Round by round with a nanobody against a bacterial carrier domain

The target is a carrier domain-containing protein from Pseudonocardiaceae.

Target sequence: MTETGTNSGADVGETVTLIWREVLAVPVDENSDFFESGGHSVAVLQIINRIQECYGTELSVRDVFENSVLGDFIGVVRTRVNG

Starting nanobody, numbered straight along the chain: QVQLQESGGGLVQPGGSLRLSCAASGSTFSILVTGWYRQAPGKQRELVAAIEIGGITFYADSVKGRFTISRDNAKNTVYLQMNSLKPEDTAVYYCTALDGSTLQLYWGQGTQVTVSS

Predicted complex (target, then binder):
Amino acid sequence: MTETGTNSGADVGETVTLIWREVLAVPVDENSDFFESGGHSVAVLQIINRIQECYGTELSVRDVFENSVLGDFIGVVRTRVNG
Amino acid sequence: QVQLQESGGGLVQPGGSLRLSCAASGSTFSILVTGWYRQAPGKQRELVAAIEIGGITFYADSVKGRFTISRDNAKNTVYLQMNSLKPEDTAVYYCTALDGSTLQLYWGQGTQVTVSS
Repeated sequence: MTETGTNSGADVGETVTLIWREVLAVPVDENSDFFESGGHSVAVLQIINRIQECYGTELSVRDVFENSVLGDFIGVVRTRVNG
Repeated sequence: QVQLQESGGGLVQPGGSLRLSCAASGSTFSILVTGWYRQAPGKQRELVAAIEIGGITFYADSVKGRFTISRDNAKNTVYLQMNSLKPEDTAVYYCTALDGSTLQLYWGQGTQVTVSS
């Protein structure tokens, strides 16, 4: 993703979805559950690391476990980025 | 509640090898995954490798084929064997462990790896 041009930030939902697709190596959408999509504790570490890289936002492991549906997880990330 | 002790860092020439160790003590029965991060000066930290209790492993693309993570359950110790080391591997390496009962990520103090001629 290039951040040149007019993007004032790629949509958090799009970025987080891409992260899940790359980490889990399967198709996902907003209704996908992290664990049903093959998520495991290694994937949790990868996701937290990628979110930190993108936004500087420190997520906890609990954030992932308690918001395991992608749409819900995106909401958590949006809140942390805007806060 | 979990303490992590790294060892094995040092100065090595390019192409050389080092083996890092991460010994866990305390309430270790709930640890789900142990991982290695590294951070070079002026760079973001990077997840390098991880191994979960079920045996699943992860390696960053930059280290695949050169680094191997393994676990000795009898010693509660995770190892990172680093072969074919390059100057870009120079960093402080941190061991981390995820405790499944508390969902906390514990960190060691770090060990310096320097790859230089």

The structures here are modelled, and every outcome is a computed shift in binding that nobody has measured.

Does V33->A, in the nanobody's first binding loop (CDR1), strengthen or weaken the complex with the target?

Prediction: it strengthens it, by a plain margin, so A33 joins the baseline. In the starting design, V33 sits against the target's S41, V42 and L45, and the smaller A33 keeps only S41. Nearby, the binder's L98 picks up V44 and L45, and E52 now rests on H40, though E52 gives up one of its hydrogen bonds to S41. Framework residues Y37 and Q44 also let go of N49 and E53. A likely reason is size: a slimmer residue 33 may leave more room for its neighbors.

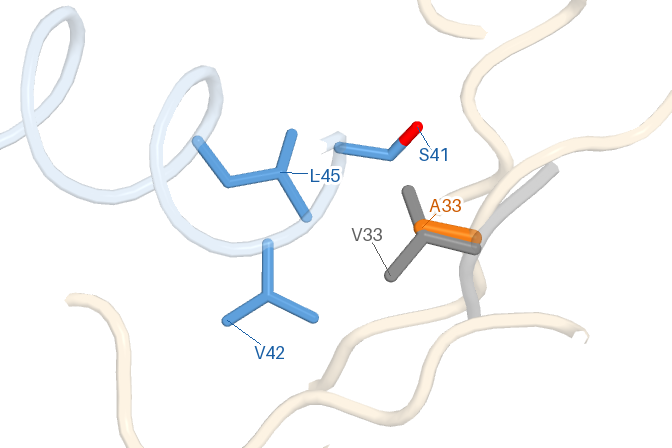
V33->A, with the old side chain in gray, the new one in orange and the target's S41, V42 and L45 in blue. Here and below, any dashes link polar atoms that lie close in one sampled model; a bond that most other predictions lack is treated as absent in the text.

What is the binding consequence of L103->G, in the third binding loop (CDR3)?

Prediction: sharply reduced binding, and the baseline keeps L103. That leucine lies across the target's V61, R62 and F65, a largely greasy patch. Glycine has no side chain to put there, and the model can't settle on a way to dock the variant, so there are no new contacts to compare. The probable cause is the loss of the hydrophobic bulk that covers this patch.

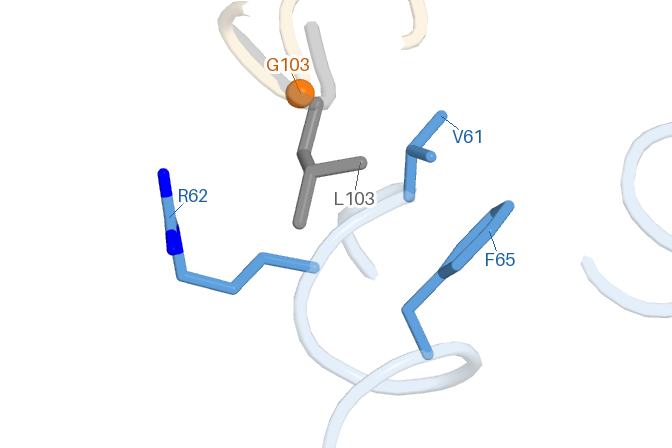
L103->G laid onto the earlier design's pose, with the target's V61, R62 and F65.

Where does T102->G, one step back along CDR3, stand relative to the baseline in terms of binding the target?

Prediction: about level with it, so T102 stays. The binder's contribution here comes from its backbone, which hydrogen-bonds to the target's R62 both before and after the change. L98 also gains a touch on S41, with no clear benefit in the outcome. Since the threonine side chain makes no listed contact of its own, it seems reasonable that removing it costs little.

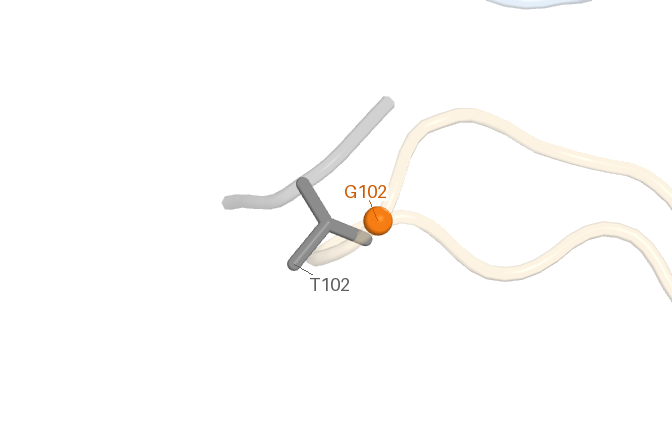
T102->G, where no target residue is close enough to be drawn.

Does E52->L, in the second binding loop (CDR2), raise binding?

Prediction: it doesn't; it lowers it severely, and E52 stays. In the baseline, the E52 side chain hydrogen-bonds to the backbone of the target's S41 while resting against H40 and V42. Leucine is similar in size but can't form a hydrogen bond through its side chain. The variant yields no trustworthy docked arrangement, so its contacts can't be read. The lost polar link to S41 is a plausible culprit.

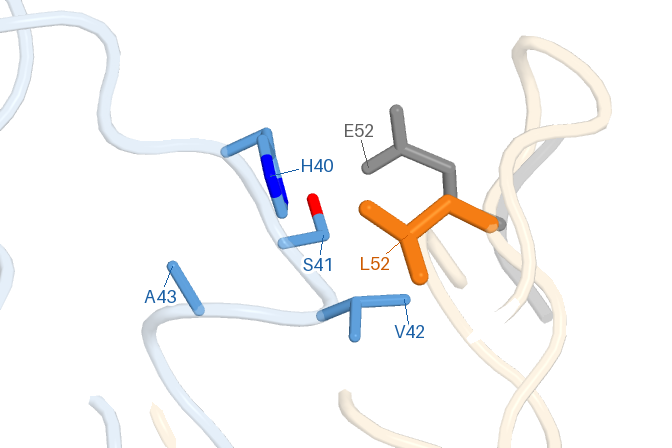
E52->L laid onto the earlier design's pose, with the target's H40, S41, V42 and A43.

Would the F58->K variant, also in CDR2, bind the target less well than the baseline?

Prediction: yes, far less well, and F58 remains. The phenylalanine lies on the target's V42 and Q46, one greasy residue and one polar but uncharged. Lysine replaces a flat aromatic ring with a flexible, positively charged chain, and the model no longer commits to a binding mode. Most likely, a charge is a poor substitute for a ring beside V42.

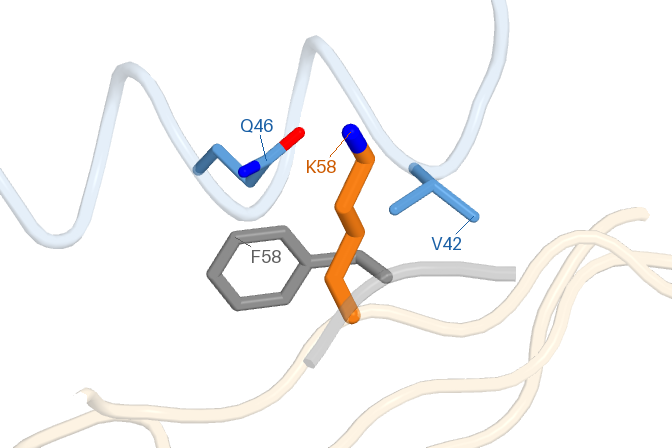
F58->K, with the target's V42 and Q46.

Does F58->Y strengthen or weaken the complex with the target?

Prediction: it does neither to any clear degree, so F58 stays in the baseline. Tyrosine touches the same two target residues, V42 and Q46, as phenylalanine does. It keeps the aromatic ring and adds a hydroxyl group, which makes no listed hydrogen bond to the target. Set beside the lysine variant, this suggests that the ring is what matters at 58, and that a little extra polarity on it is tolerated.

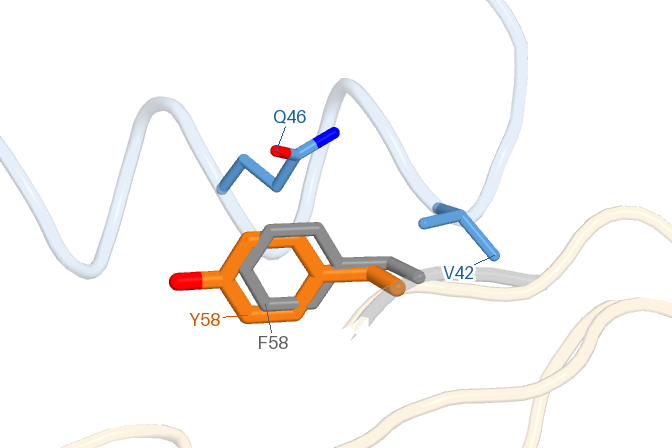
F58->Y, with the target's V42 and Q46.

What is the binding consequence of making I51->V, E52->Q and L103->Y together, two changes in CDR2 and one in CDR3?

Prediction: strongly reduced binding, and none of the three is kept. The contacts don't explain it well. Q52 actually gains hydrogen bonds, to H40 and to the backbone of V42, while keeping the one to the backbone of S41. Y103 still covers V61, R62 and F65, and residue 51 only grazes V42 in either form. The visible losses are elsewhere: A33 leaves S41, and L105 leaves V61. With three changes at once, the blame can't be assigned to any one of them.

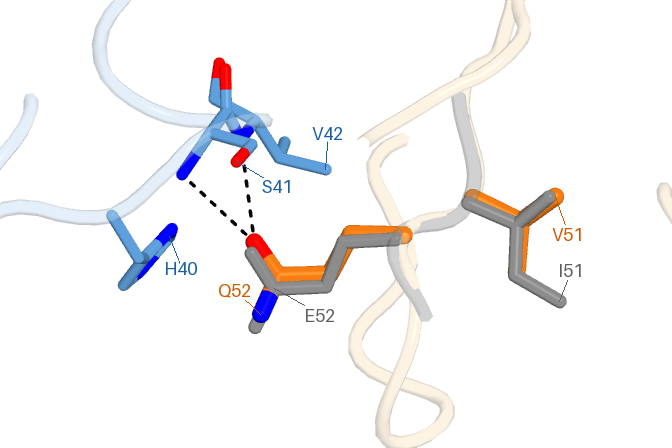
E52->Q and I51->V, with the target's H40, S41 and V42.

Where does L105->G, near the end of CDR3, stand relative to the baseline in terms of binding the target?

Prediction: far behind it, so L105 stays. The leucine fills space against the target's L45 and V61, both hydrophobic. Glycine leaves that space empty, and the model finds no docked arrangement it can stand behind. As with the glycine at 103, the natural inference is that this stretch of the target needs a greasy side chain to cover it.

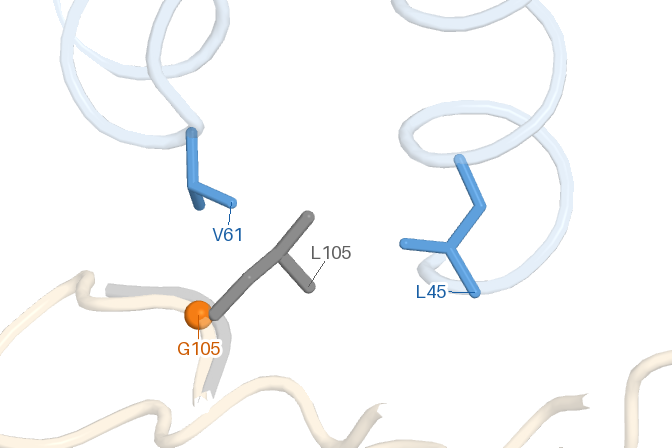
L105->G laid onto the earlier design's pose, with the target's L45 and V61.

Does E52->N raise binding?

Prediction: it does, by a plain margin, and N52 enters the baseline. E52 rested on H40 and V42 and bonded to the backbone of S41; N52 instead hydrogen-bonds to S41 itself and keeps V42, letting H40 go. Around it, the backbone of L32 bonds to S41, L98 reaches S41, and L103 and R62 pair backbone to backbone. F58 loses V42 but holds Q46. Asparagine is shorter and uncharged yet still polar, which may suit the space beside S41 better.

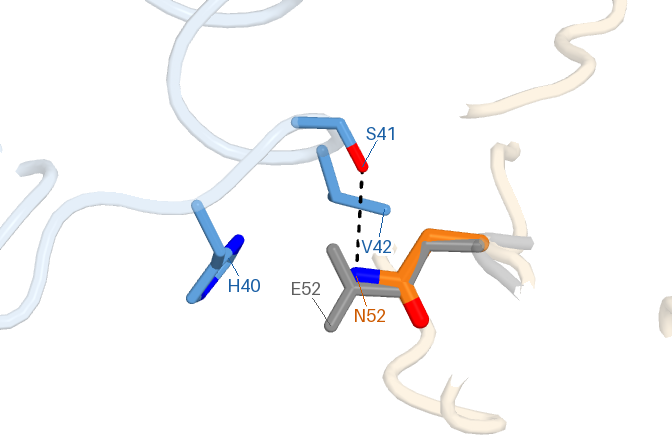
E52->N, with the target's H40, S41 and V42.

Would the I53->V variant, next door in CDR2, bind the target less well than the baseline?

Prediction: no, about as well, so I53 stays. Neither isoleucine nor valine has a lasting contact with the target at this position. The one listed difference is at a distance, where the backbone pairing between L103 and the target's R62 disappears, with no clear effect on the outcome. A small trim to a greasy side chain that doesn't touch the target would be expected to matter little.

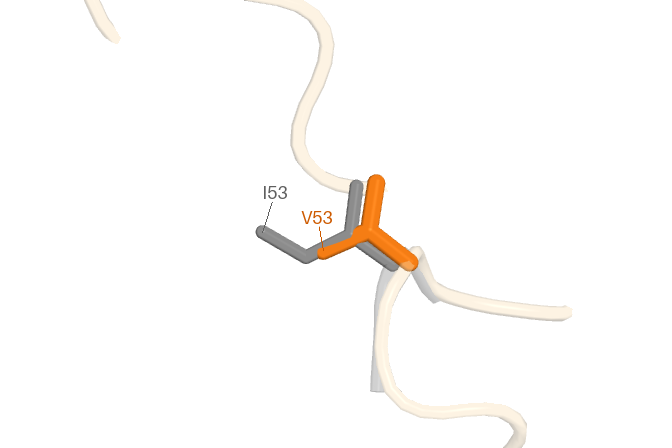
I53->V, where no target residue is close enough to be drawn.

Does the trio T57->I, F58->Y and L98->M, two changes in CDR2 and one in CDR3, strengthen or weaken the complex with the target?

Prediction: it strengthens it, again by a plain margin, and all three become part of the baseline. The contacts hardly show why. Y58 rests on Q46 just as F58 did. M98 covers S41, V44, L45 and V61, the same four residues as L98. T57 only skimmed V42, and I57 has no steady contact at all. F58->Y made no clear difference alone in an earlier background, but that doesn't settle how the three share the gain here.

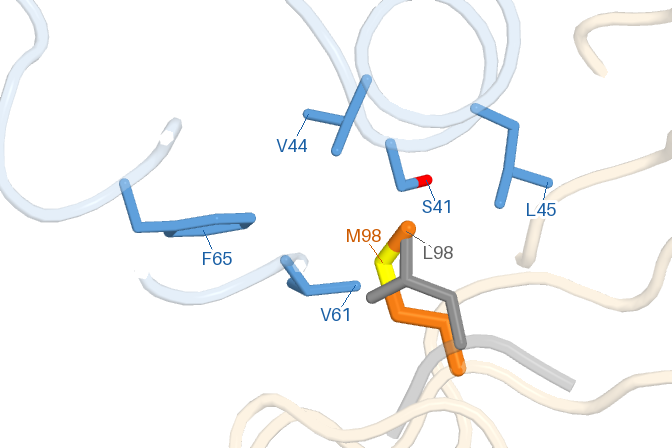
L98->M, with the target's S41, V44, L45, V61 and F65.

What is the binding consequence of N52->I?

Prediction: severely reduced binding, and N52 holds its place. Asparagine's side chain hydrogen-bonds to the target's S41 and also rests on V42. Isoleucine could still offer V42 a greasy surface but has nothing to bond with S41, and no dependable pose emerges. The leucine tried earlier at this position fared just as badly, so a missing polar group is the likeliest common thread.

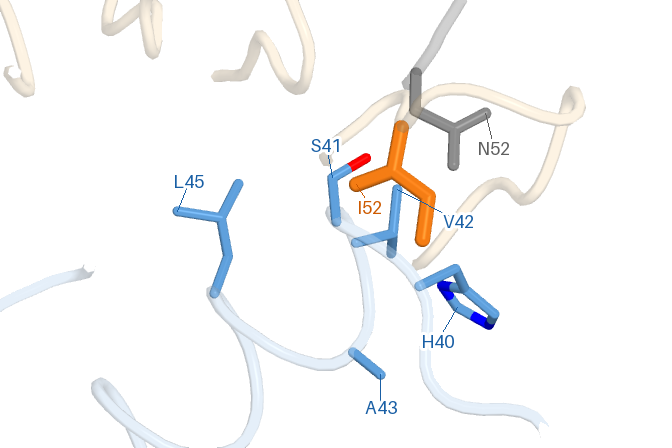
N52->I laid onto the earlier design's pose, with the target's H40, S41, V42, A43 and L45.

Where does N52->V stand relative to the baseline in terms of binding the target?

Prediction: far behind it, and N52 stays. Valine is smaller than isoleucine, but equally unable to hydrogen-bond through its side chain. Again the model loses its grip on how the two proteins meet, leaving the S41 bond and the V42 contact without a readable replacement. Because the slimmer side chain does no better, bulk alone seems an unlikely explanation for the greasy variants' trouble.

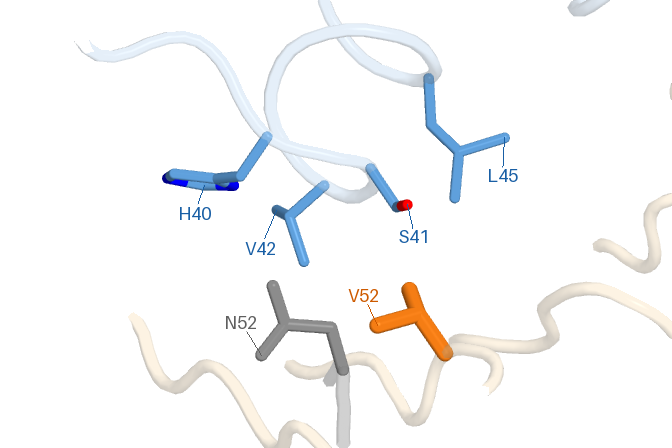
N52->V, with the target's H40, S41, V42 and L45.

Does N52->Y raise binding?

Prediction: it doesn't; it lowers it drastically, so N52 remains. Tyrosine does carry a polar hydroxyl group, so it isn't short of hydrogen-bonding ability. It is, however, much larger than asparagine, and the variant has no reliable docked form. Size is the probable problem: the position next to S41 and V42 appears to want a side chain that is both polar and compact.

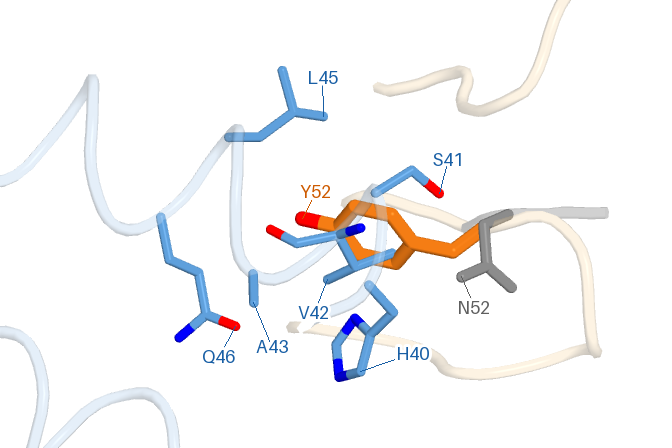
N52->Y laid onto the earlier design's pose, with the target's H40, S41, V42, A43, L45 and Q46.

Would the A50->F variant, at the start of CDR2, bind the target less well than the baseline?

Prediction: yes, far less well, and A50 is retained. Alanine makes a small, snug contact with the target's V42. Phenylalanine is greasy too, so hydrophobic character isn't what changes most; volume is. The model can't place the variant with any assurance, and the simplest inference is that a large ring doesn't fit where a single methyl group did.

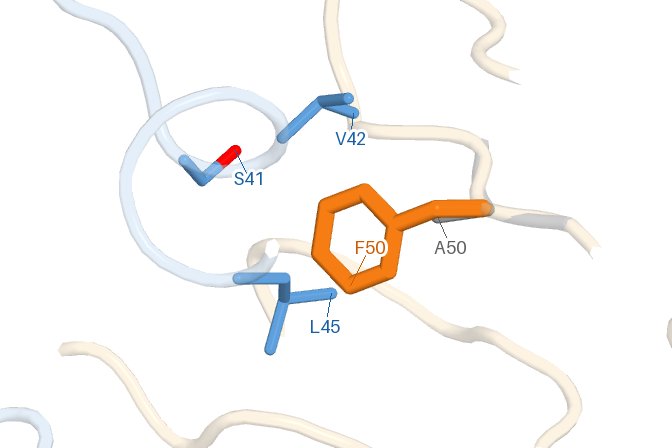
A50->F laid onto the earlier design's pose, with the target's S41, V42 and L45.

Does T102->L, back in CDR3, strengthen or weaken the complex with the target?

Prediction: it does neither clearly, so T102 stays. The backbone of residue 102 hydrogen-bonds to the target's R62 with threonine or leucine in place. The larger, greasier side chain adds no listed contact. That agrees with the glycine result: what this position gives the target seems to come from the main chain, whatever side chain it carries.

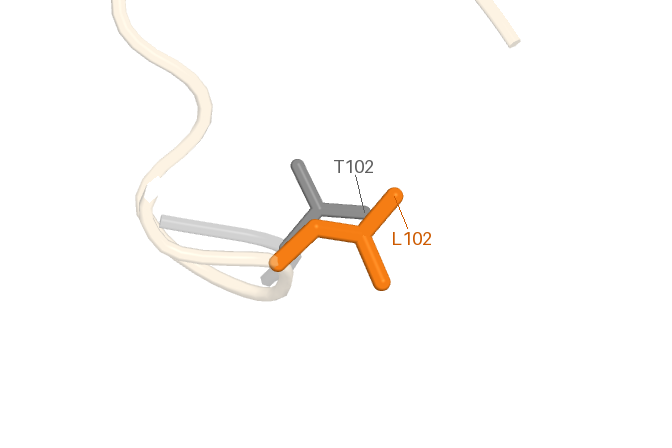
T102->L, where no target residue is close enough to be drawn.

What is the binding consequence of T102->I?

Prediction: essentially unaltered binding, and the baseline is unchanged. Isoleucine, like threonine, is branched close to the backbone, but it swaps the hydroxyl group for more hydrocarbon. The backbone bond to the target's R62 persists, and nothing else is listed as changing. Glycine, leucine and isoleucine have now all left the outcome roughly where it was, which supports reading 102 as a backbone contact.

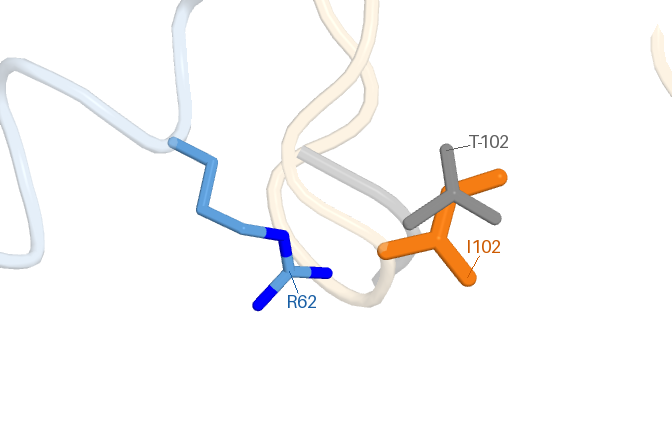
T102->I, with the target's R62.

Where does the combination F29->S, M98->L and Q104->E, one change in CDR1 and two in CDR3, stand relative to the baseline in terms of binding the target?

Prediction: about level with it, so none of the three is adopted. L98 covers the same S41, V44, L45 and V61 as M98. Residue 29 has no steady contact with the target in either form, and residue 104 merely brushes V61 in both. The unchanged contacts fit the flat outcome, though small effects that cancel one another can't be excluded.

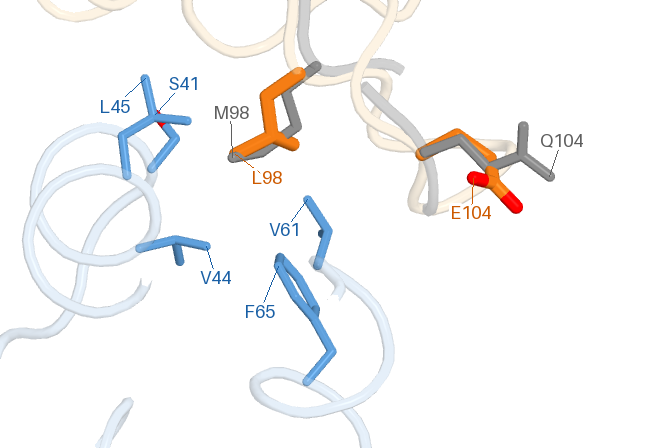
M98->L and Q104->E, with the target's S41, V44, L45, V61 and F65.

Does M98->Q raise binding?

Prediction: it doesn't; it lowers it, by a plain margin, and M98 stays. Glutamine gains a hydrogen bond to the backbone of the target's S41 and still touches S41, V44 and V61, but it drops L45. L32 also comes to rest on F65. On balance, a polar side chain in this mostly greasy pocket probably costs more than the new bond returns.

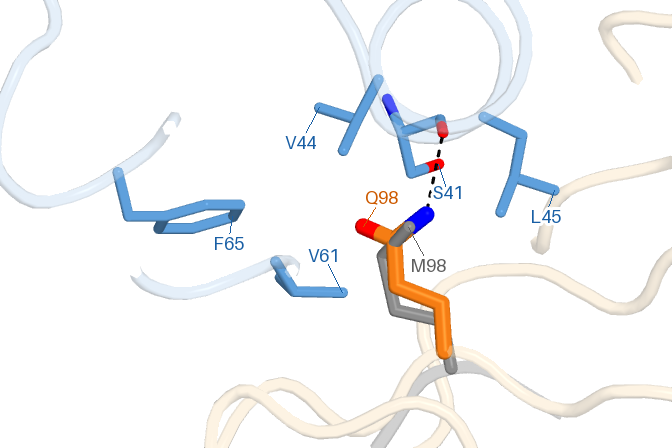
M98->Q, with the target's S41, V44, L45, V61 and F65.

The overall best is therefore the baseline as it now stands, the starting nanobody with V33->A, E52->N, T57->I, F58->Y and L98->M. It is predicted to bind far better than the start, and its modelled interface is a confident one.

Final design: QVQLQESGGGLVQPGGSLRLSCAASGSTFSILATGWYRQAPGKQRELVAAINIGGIIYYADSVKGRFTISRDNAKNTVYLQMNSLKPEDTAVYYCTAMDGSTLQLYWGQGTQVTVSS

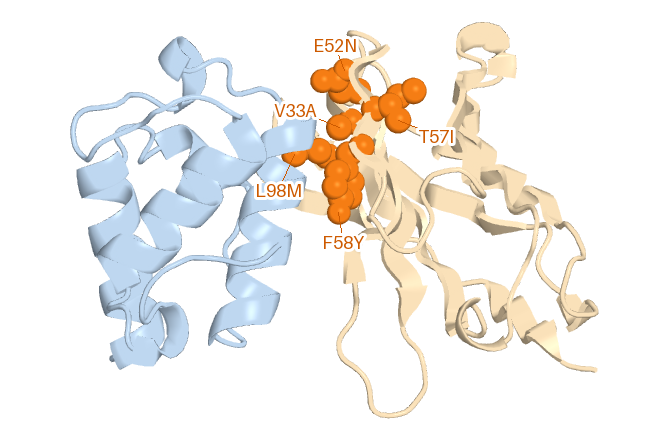
The whole final complex, target in pale blue and nanobody in pale orange, with the side chains that differ from the start as orange spheres.

What does this target want from a binder? The predictions favor greasy side chains in CDR3 over its hydrophobic patch. L103 covers V61, R62 and F65, L105 covers L45 and V61, and cutting either back to glycine is expected to be ruinous. At 98, leucine and methionine both suit S41, V44, L45 and V61, while glutamine is predicted to do worse.

Next to the target's S41, position 52 favors a short, polar side chain. Asparagine is the best seen, glutamate is workable, and leucine, isoleucine, valine and tyrosine all fare very badly. Glutamine remains unresolved because it was only tried alongside other changes.

Small residues look right where the binder passes close to S41 and V42: alanine is favored over valine at 33, and alanine over phenylalanine at 50. Position 58 calls for an aromatic ring against Q46, with phenylalanine and tyrosine both acceptable and lysine to be avoided. Position 102 works through its backbone bond to R62, so its side chain is fairly free. The framework's R45, which forms a salt bridge with the target's E58, and L47, which rests on L45, Q46 and N49, also belong to the final interface, but neither was varied, so their importance is untested even in the model.